# Single substitutions in a minibinder against a DUF3253 protein

The target is a DUF3253 domain-containing protein from leotiomyceta.

Target sequence: MPLTDPQRPIVLAHTQRLLSTRDYPKTICPSEVARAFSAAELQMLNARSWRDAMEHVREVLWELREEGKVEILQRGEVLGDDVGLGDVRGPIRVRGKKED

Starting binder: MKLTAKELIRESLKYLYETLDAYEERNLKYTPKELYKELSDDVAEFLTMLAKGSKSDKELDEIHKEIWKLAKGIVESDKSYKEKREEIKKLIN

Predicted structure:
């Protein structure tokens, strides 16, 4: 289910905040973002726990990648642009793109 | 078929071994504490995916704790990636 208008800002704000605290080339993961949600935010996301909310986080991460804002990694390797959310298996990590 | 707690621990240790191998290949530079934090988060995500909803959050938290009782001292050390993954391998068998 896609994020609703009230839900998207919640997920995006936590994701962007955590990305901003991590210096390149270090990464964050969906579980860090999801664990940052308050009980009220989890309720808004229709999530029983941070584990339920991780899919919402992954959706935002793929949106940010499509916008050219982040890169997504598995086991230290940047995923190719042809790997979609539905193709990926296992834990992921994400970081902002390197600045000049 | 649902995995038991023991099977989830074993599979998570295998995942940890493989990830340490990949980190060595990529020559990733982390302090012991950073490595523990990153791999602890990865294993929490891996457990969630592997259990496929068959375990409660409380059960998964307890399994996560059991994994790190075994592995934290290895991962959060000054040993090389190779030394760390070989010690993890001993826990698998």
């Amino acid at each position: 289910m896609p994020l609703t208008d009230p839900q998207r800002p919640i997920v995006l704000a936590h994701t962007q905040r955590l990305l901003s605290t991590r210096d390149y080339p270090k990464t964050i993961c969906p579980s860090e973002v999801a664990r940052a949600f308050s009980a009220a935010e989890l309720q808004m996301l229709n999530a029983r726990s941070w584990r339920d909310a991780m899919e919402h986080v992954r959706e935002v991460l793929w949106e940010l990648r499509e916008e050219g804002k982040v890169e997504i990694l598995q086991r230290g390797e940047v995923l190719g642009d042809d790997v979609g959310l539905g193709d990926v298996r296992g834990p992921i990590r994400v970081r902002g793109k390197k600045e000049d | 078929m649902k995995l038991t707690a023991k099977e989830l621990i074993r599979e998570s240790l295998k995942y940890l071994y493989e990830t340490l191998d990949a980190y060595e290949e990529r020559n990733l530079k982390y302090t012991p504490k950073e490595l523990y934090k990153e791999l602890s988060d990865d294993v929490a995500e891996f457990l969630t995916m592997l259990a496929k909803g068959s375990k409660s959050d409380k059960e998964l938290d307890e399994i996560h704790k059991e994994i790190w009782k075994l592995a934290k001292g290895i991962v959060e050390s000054d040993k090389s990636y190779k030394e760390k993954r070989e010690e993890i391998k001993k826990l698998i068998n």

The structures and binding effects below may be plausible, but all were computed rather than measured.

## 1. E45D

E45D ranked far worse than the starting design. Binder E45, on helix 2, lay against target P30, M54 and P91 and formed a salt bridge with R58. Aspartate kept the bridge but no longer reached P30, and binder T48 lost touch with target M54. Glutamate's extra methylene seems to matter as well as its charge.

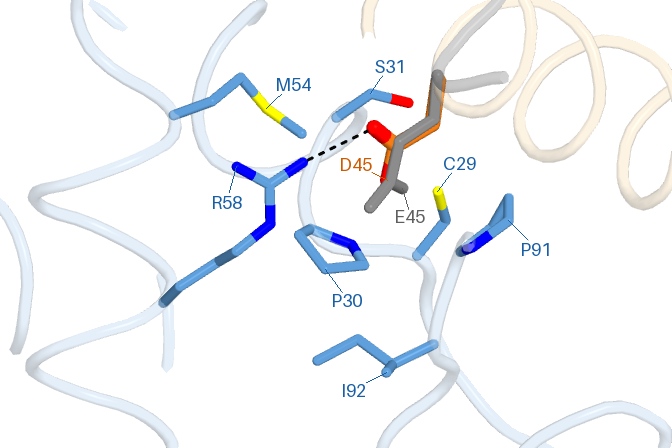
E45D near target P30, M54, R58 and P91, with the old side chain gray, the new one orange and target residues blue. Throughout, dashed lines are the polar contacts of just the one model drawn; the text counts only contacts that most of the models share.

## 2. E45R

E45R was also predicted to bind far worse. The complex could not be modelled reliably, so there were no new contacts to read. A likely cause is that a long, positive side chain replaced the acid paired with target R58.

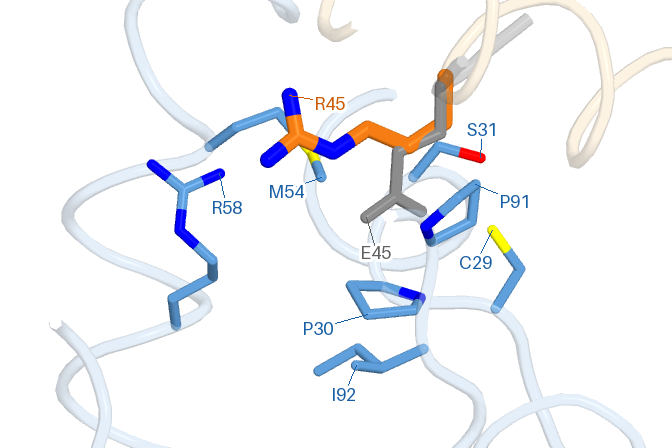
E45R with target P30, M54, R58 and P91.

## 3. R26N

R26N was expected to hurt. On binder helix 1, R26 rested against target G76 and E77 and made a salt bridge with E77. The shorter, neutral asparagine still touched G76 and hydrogen-bonded to the backbone of target R75, but that apparently did not make up for losing E77.

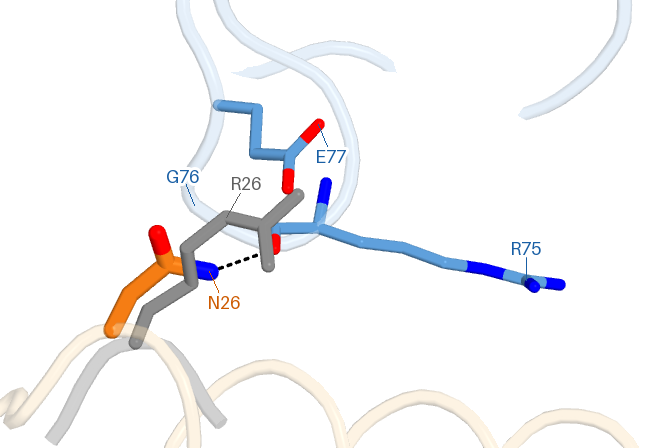
R26N beside target R75, G76 and E77.

## 4. L60W

L60W ranked worse. Leucine and tryptophan both leaned on target R51 from binder helix 3, but with the larger ring present, binder T48 lost its hydrogen bond to R51 and its contact with target M54. The added bulk may have disturbed the neighboring fit.

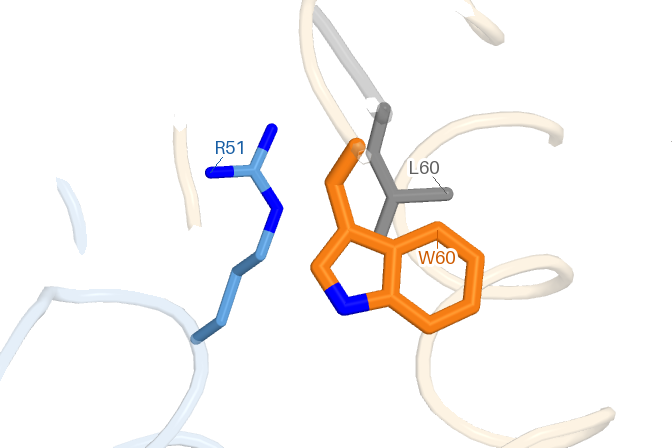
L60W next to target R51.

## 5. L60E

With L60E, predicted binding was again worse. Glutamate kept the contact with target R51 and added a salt bridge, while binder T48 again came away from target M54. Binder D57 and D61 already paired with R51, so another acid may have offered less than leucine's compact, nonpolar surface.

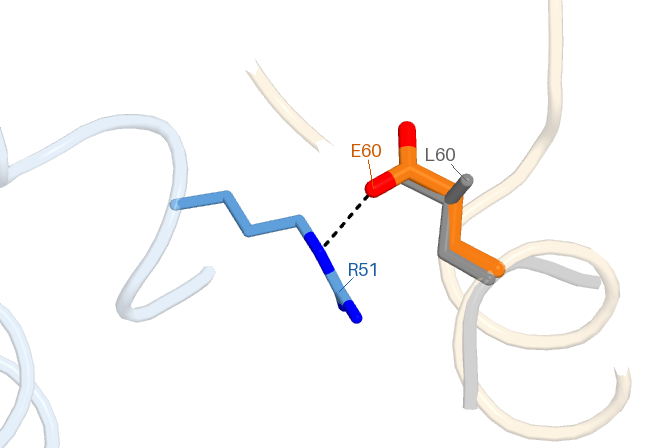
L60E next to target R51.

## 6. T19N

T19N ranked far worse. Binder T19, on helix 1, both touched and hydrogen-bonded to target R75. Asparagine made no lasting target contact, and binder Y15 and Y23 lost R75 too, despite new contacts elsewhere. This suggests that threonine helped seat the arginine among several side chains.

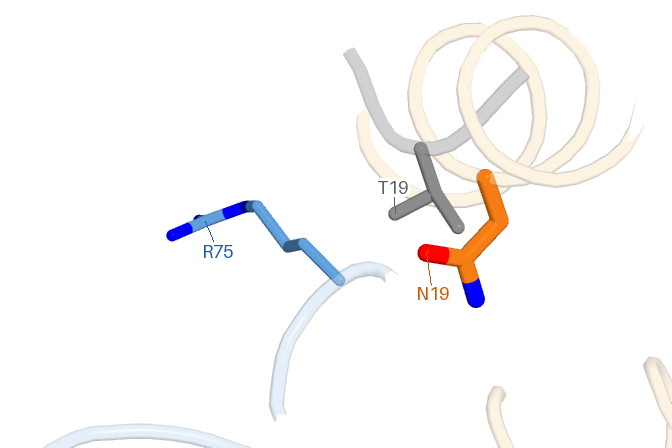
T19N alongside target R75.

## 7. Y15Q

Y15Q was predicted to bind worse. The ring of binder Y15, on helix 1, touched both target R75 and P91, whereas glutamine kept only P91. Binder T19 also lost its hydrogen bond to R75, and Y23 its contact there. A broad aromatic face probably supports the arginine better than a flexible amide.

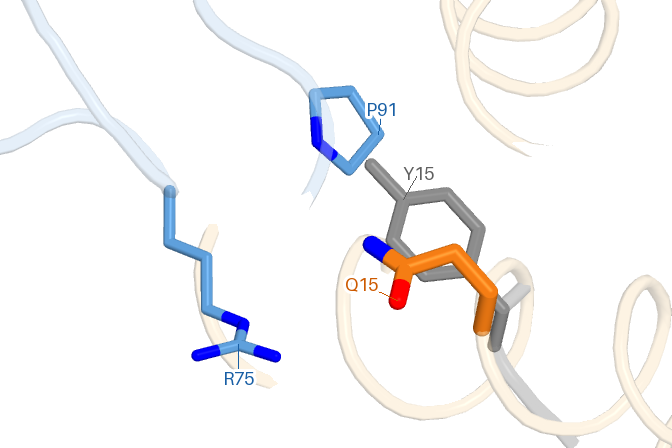
Y15Q with target R75 and P91.

## 8. Y23L

Y23L was expected to hurt. Binder Y23, further along helix 1, also lay against target R75, but leucine had no consistent contact with the target. Being hydrophobic was apparently not enough without the ring's reach and flat surface.

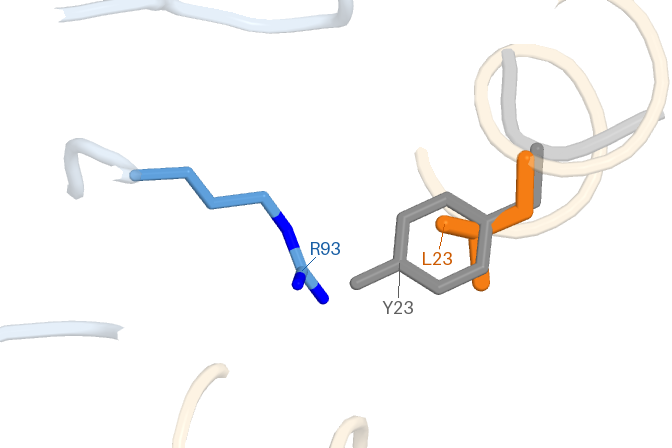
Y23L with target R93, the old binder superimposed on the new pose.

## 9. F46L

F46L ranked better and became the best design so far. On binder helix 2, phenylalanine and leucine both touched target P91, so the contacts do not explain the gain. The smaller side chain may simply have fitted the proline more comfortably. L46 was carried forward.

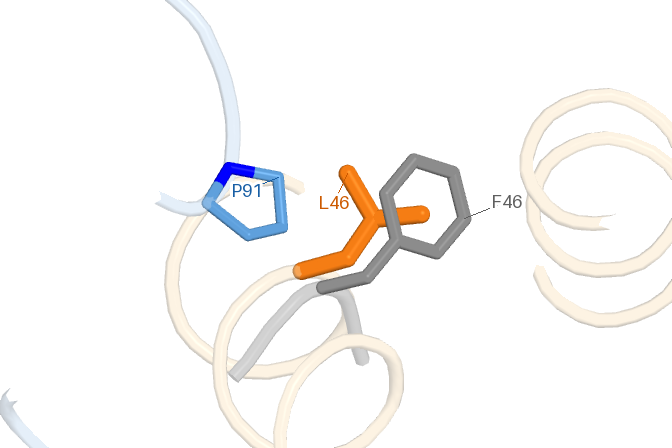
F46L beside target P91.

## 10. E45W

E45W ranked worse than the F46L design. Tryptophan retained target P30, M54 and P91 and also lay against R58 and I92, but it could not form the salt bridge with R58. Binder T48 lost target M54 as well. Broader coverage did not seem to replace the charge pair.

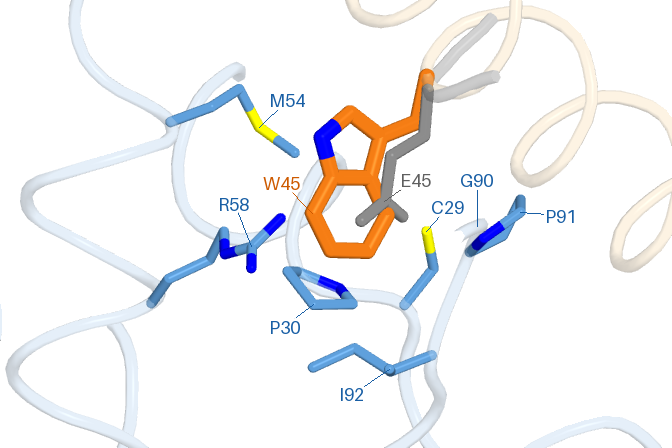
E45W among target P30, M54, R58, P91 and I92.

## 11. D57V

D57V left the ranking about the same and was not kept. Binder D57, on helix 3, hydrogen-bonded to target S49 and formed a salt bridge with R51, while valine only grazed them. Those polar bonds may have been worth little, perhaps because binder D61 also paired with R51.

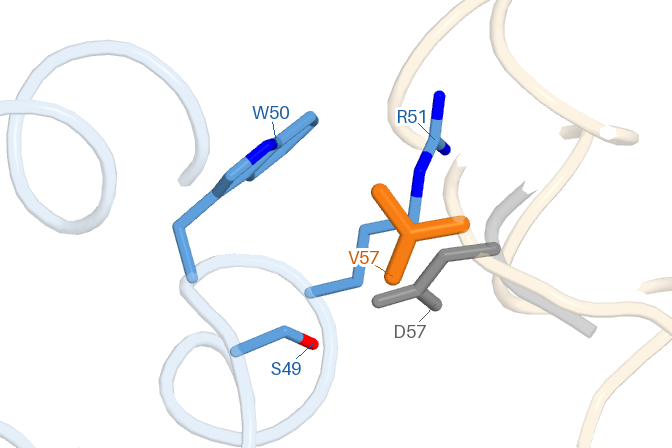
D57V near target S49, W50 and R51.

## 12. Y23N

Y23N was predicted to bind far worse than the best design so far. Like leucine, asparagine lost the tyrosine's contact with target R75. This time binder T19 also let go of R75, and binder R26 lost a hydrogen bond to its backbone. That wider disruption may explain the larger penalty.

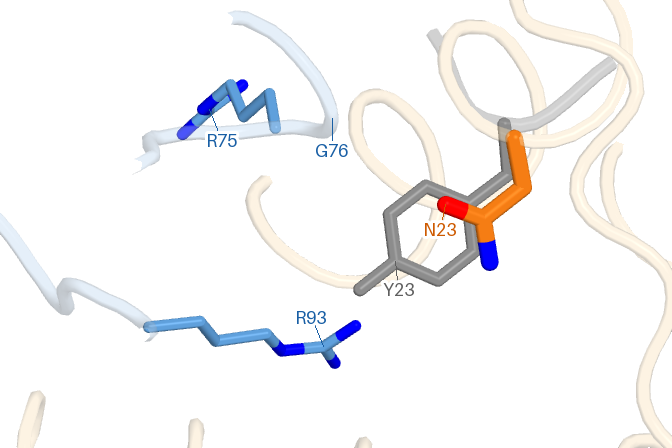
Y23N with target R75, G76 and R93.

## 13. T48V

T48V was expected to help, and joined F46L in the best design so far. Binder T48, on helix 2, touched target R51 and M54 and hydrogen-bonded to R51. Valine, similar in shape with a methyl replacing the hydroxyl, gave up the bond but still touched both, while binder R26 lost contact with target G76. Methionine and the aliphatic part of arginine plausibly suit a fully nonpolar neighbor.

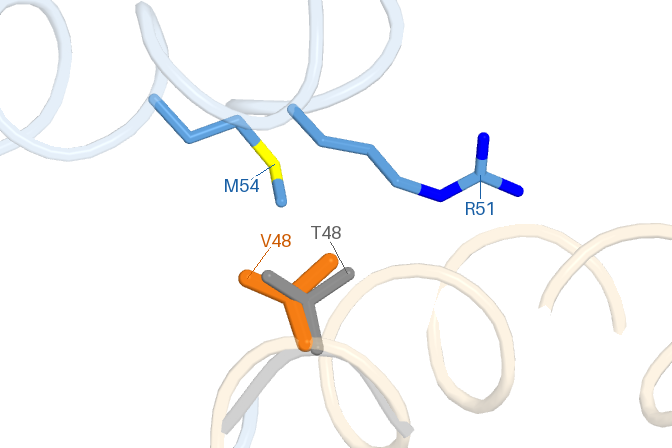
T48V beside target R51 and M54.

## 14. K52L

K52L ranked about level with F46L+T48V and was not kept. Binder K52, in a loop, had no persistent target contact. Leucine reached target R51, but the extra contact brought no clear predicted benefit.

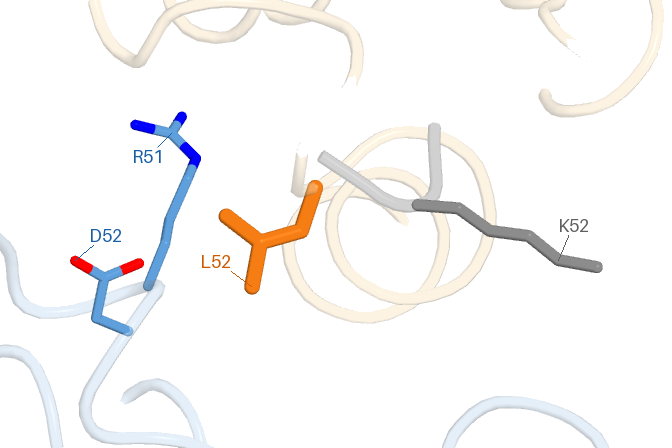
K52L near target R51 and D52.

## 15. S54T

S54T made little difference to predicted binding and was dropped. Neither serine nor threonine engaged the target from this binder loop, so the added methyl presumably had nothing to gain.

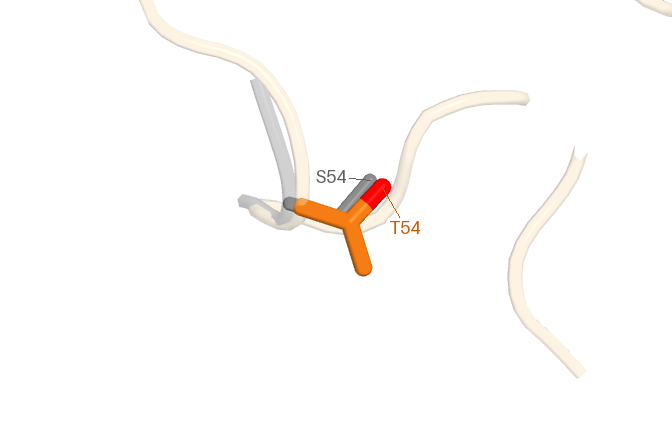
S54T, with no target residue close enough to draw.

## 16. Y30F

The ranking was about unchanged for Y30F, so the tyrosine stayed. Neither ring held a contact with the target from this binder loop position, consistent with the hydroxyl having no role at the interface.

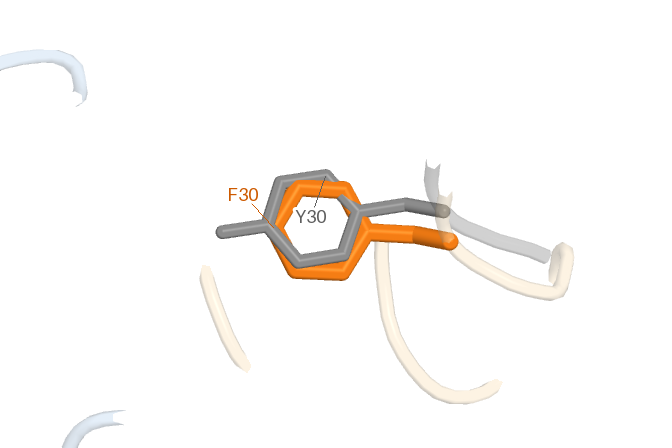
Y30F, with no target residue near enough to show.

## 17. E45W

E45W, now on the F46L+T48V background, ranked far worse. Tryptophan touched target M54, R58 and P91 but again lacked the salt bridge, and binder V48 lost M54. Unlike in step 10, the ring also missed target P30 and I92, which may account for the steeper drop.

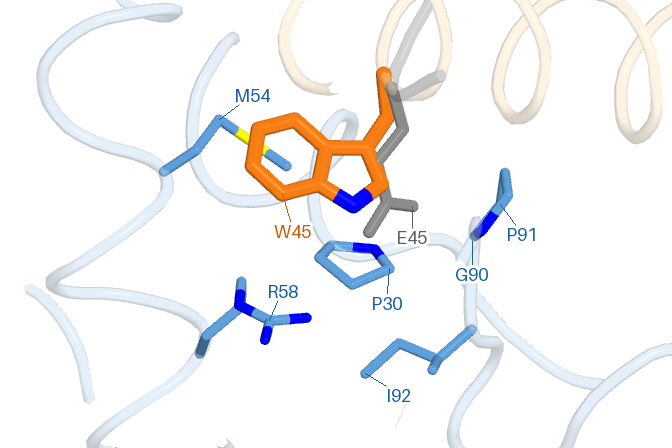
E45W with target P30, M54, R58, G90, P91 and I92.

## The resulting design

The best design overall was F46L+T48V, which ranked better than the start and had a confidently predicted interface.

Its sequence: MKLTAKELIRESLKYLYETLDAYEERNLKYTPKELYKELSDDVAELLVMLAKGSKSDKELDEIHKEIWKLAKGIVESDKSYKEKREEIKKLIN

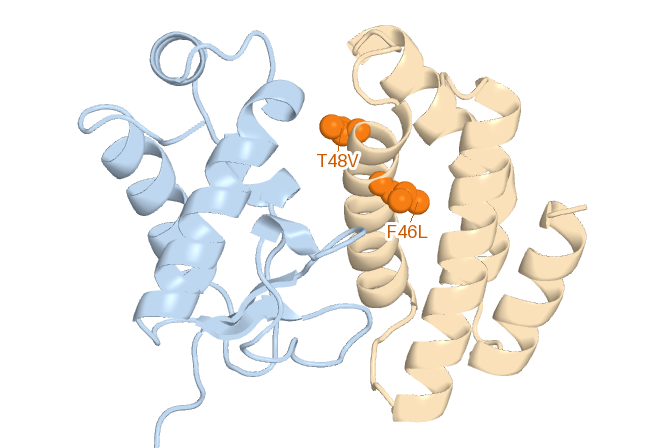
The whole complex, with the target pale blue, the binder pale orange and the changed side chains, L46 and V48, as orange spheres.

## What this target wants from a binder

On binder helix 1, the predictions favored surrounding target R75 with aromatic rings at 15 and 23 and threonine at 19, while a long, positive side chain at 26 paired with target E77. Amides at any of these positions ranked worse, as did leucine at 23.

On helix 2, they favored glutamate at 45, apparently because it both spanned target P30, M54 and P91 and paired with R58. Shortening it, reversing its charge or installing a large ring are changes to avoid. Modest aliphatic side chains were preferred nearby: leucine at 46 against target P91, and valine at 48 against R51 and M54.

On helix 3, leucine at 60 suited target R51 better than tryptophan or glutamate. The substitutions tried at binder 30, 52, 54 and 57 were roughly neutral. Binder E34, K37, E38, D42 and D61 formed further modelled salt bridges, but their importance was not tested. Overall, the predictions favored preserving the arrangements around target R75 and R58 and refining the nonpolar fit, rather than simply adding contacts.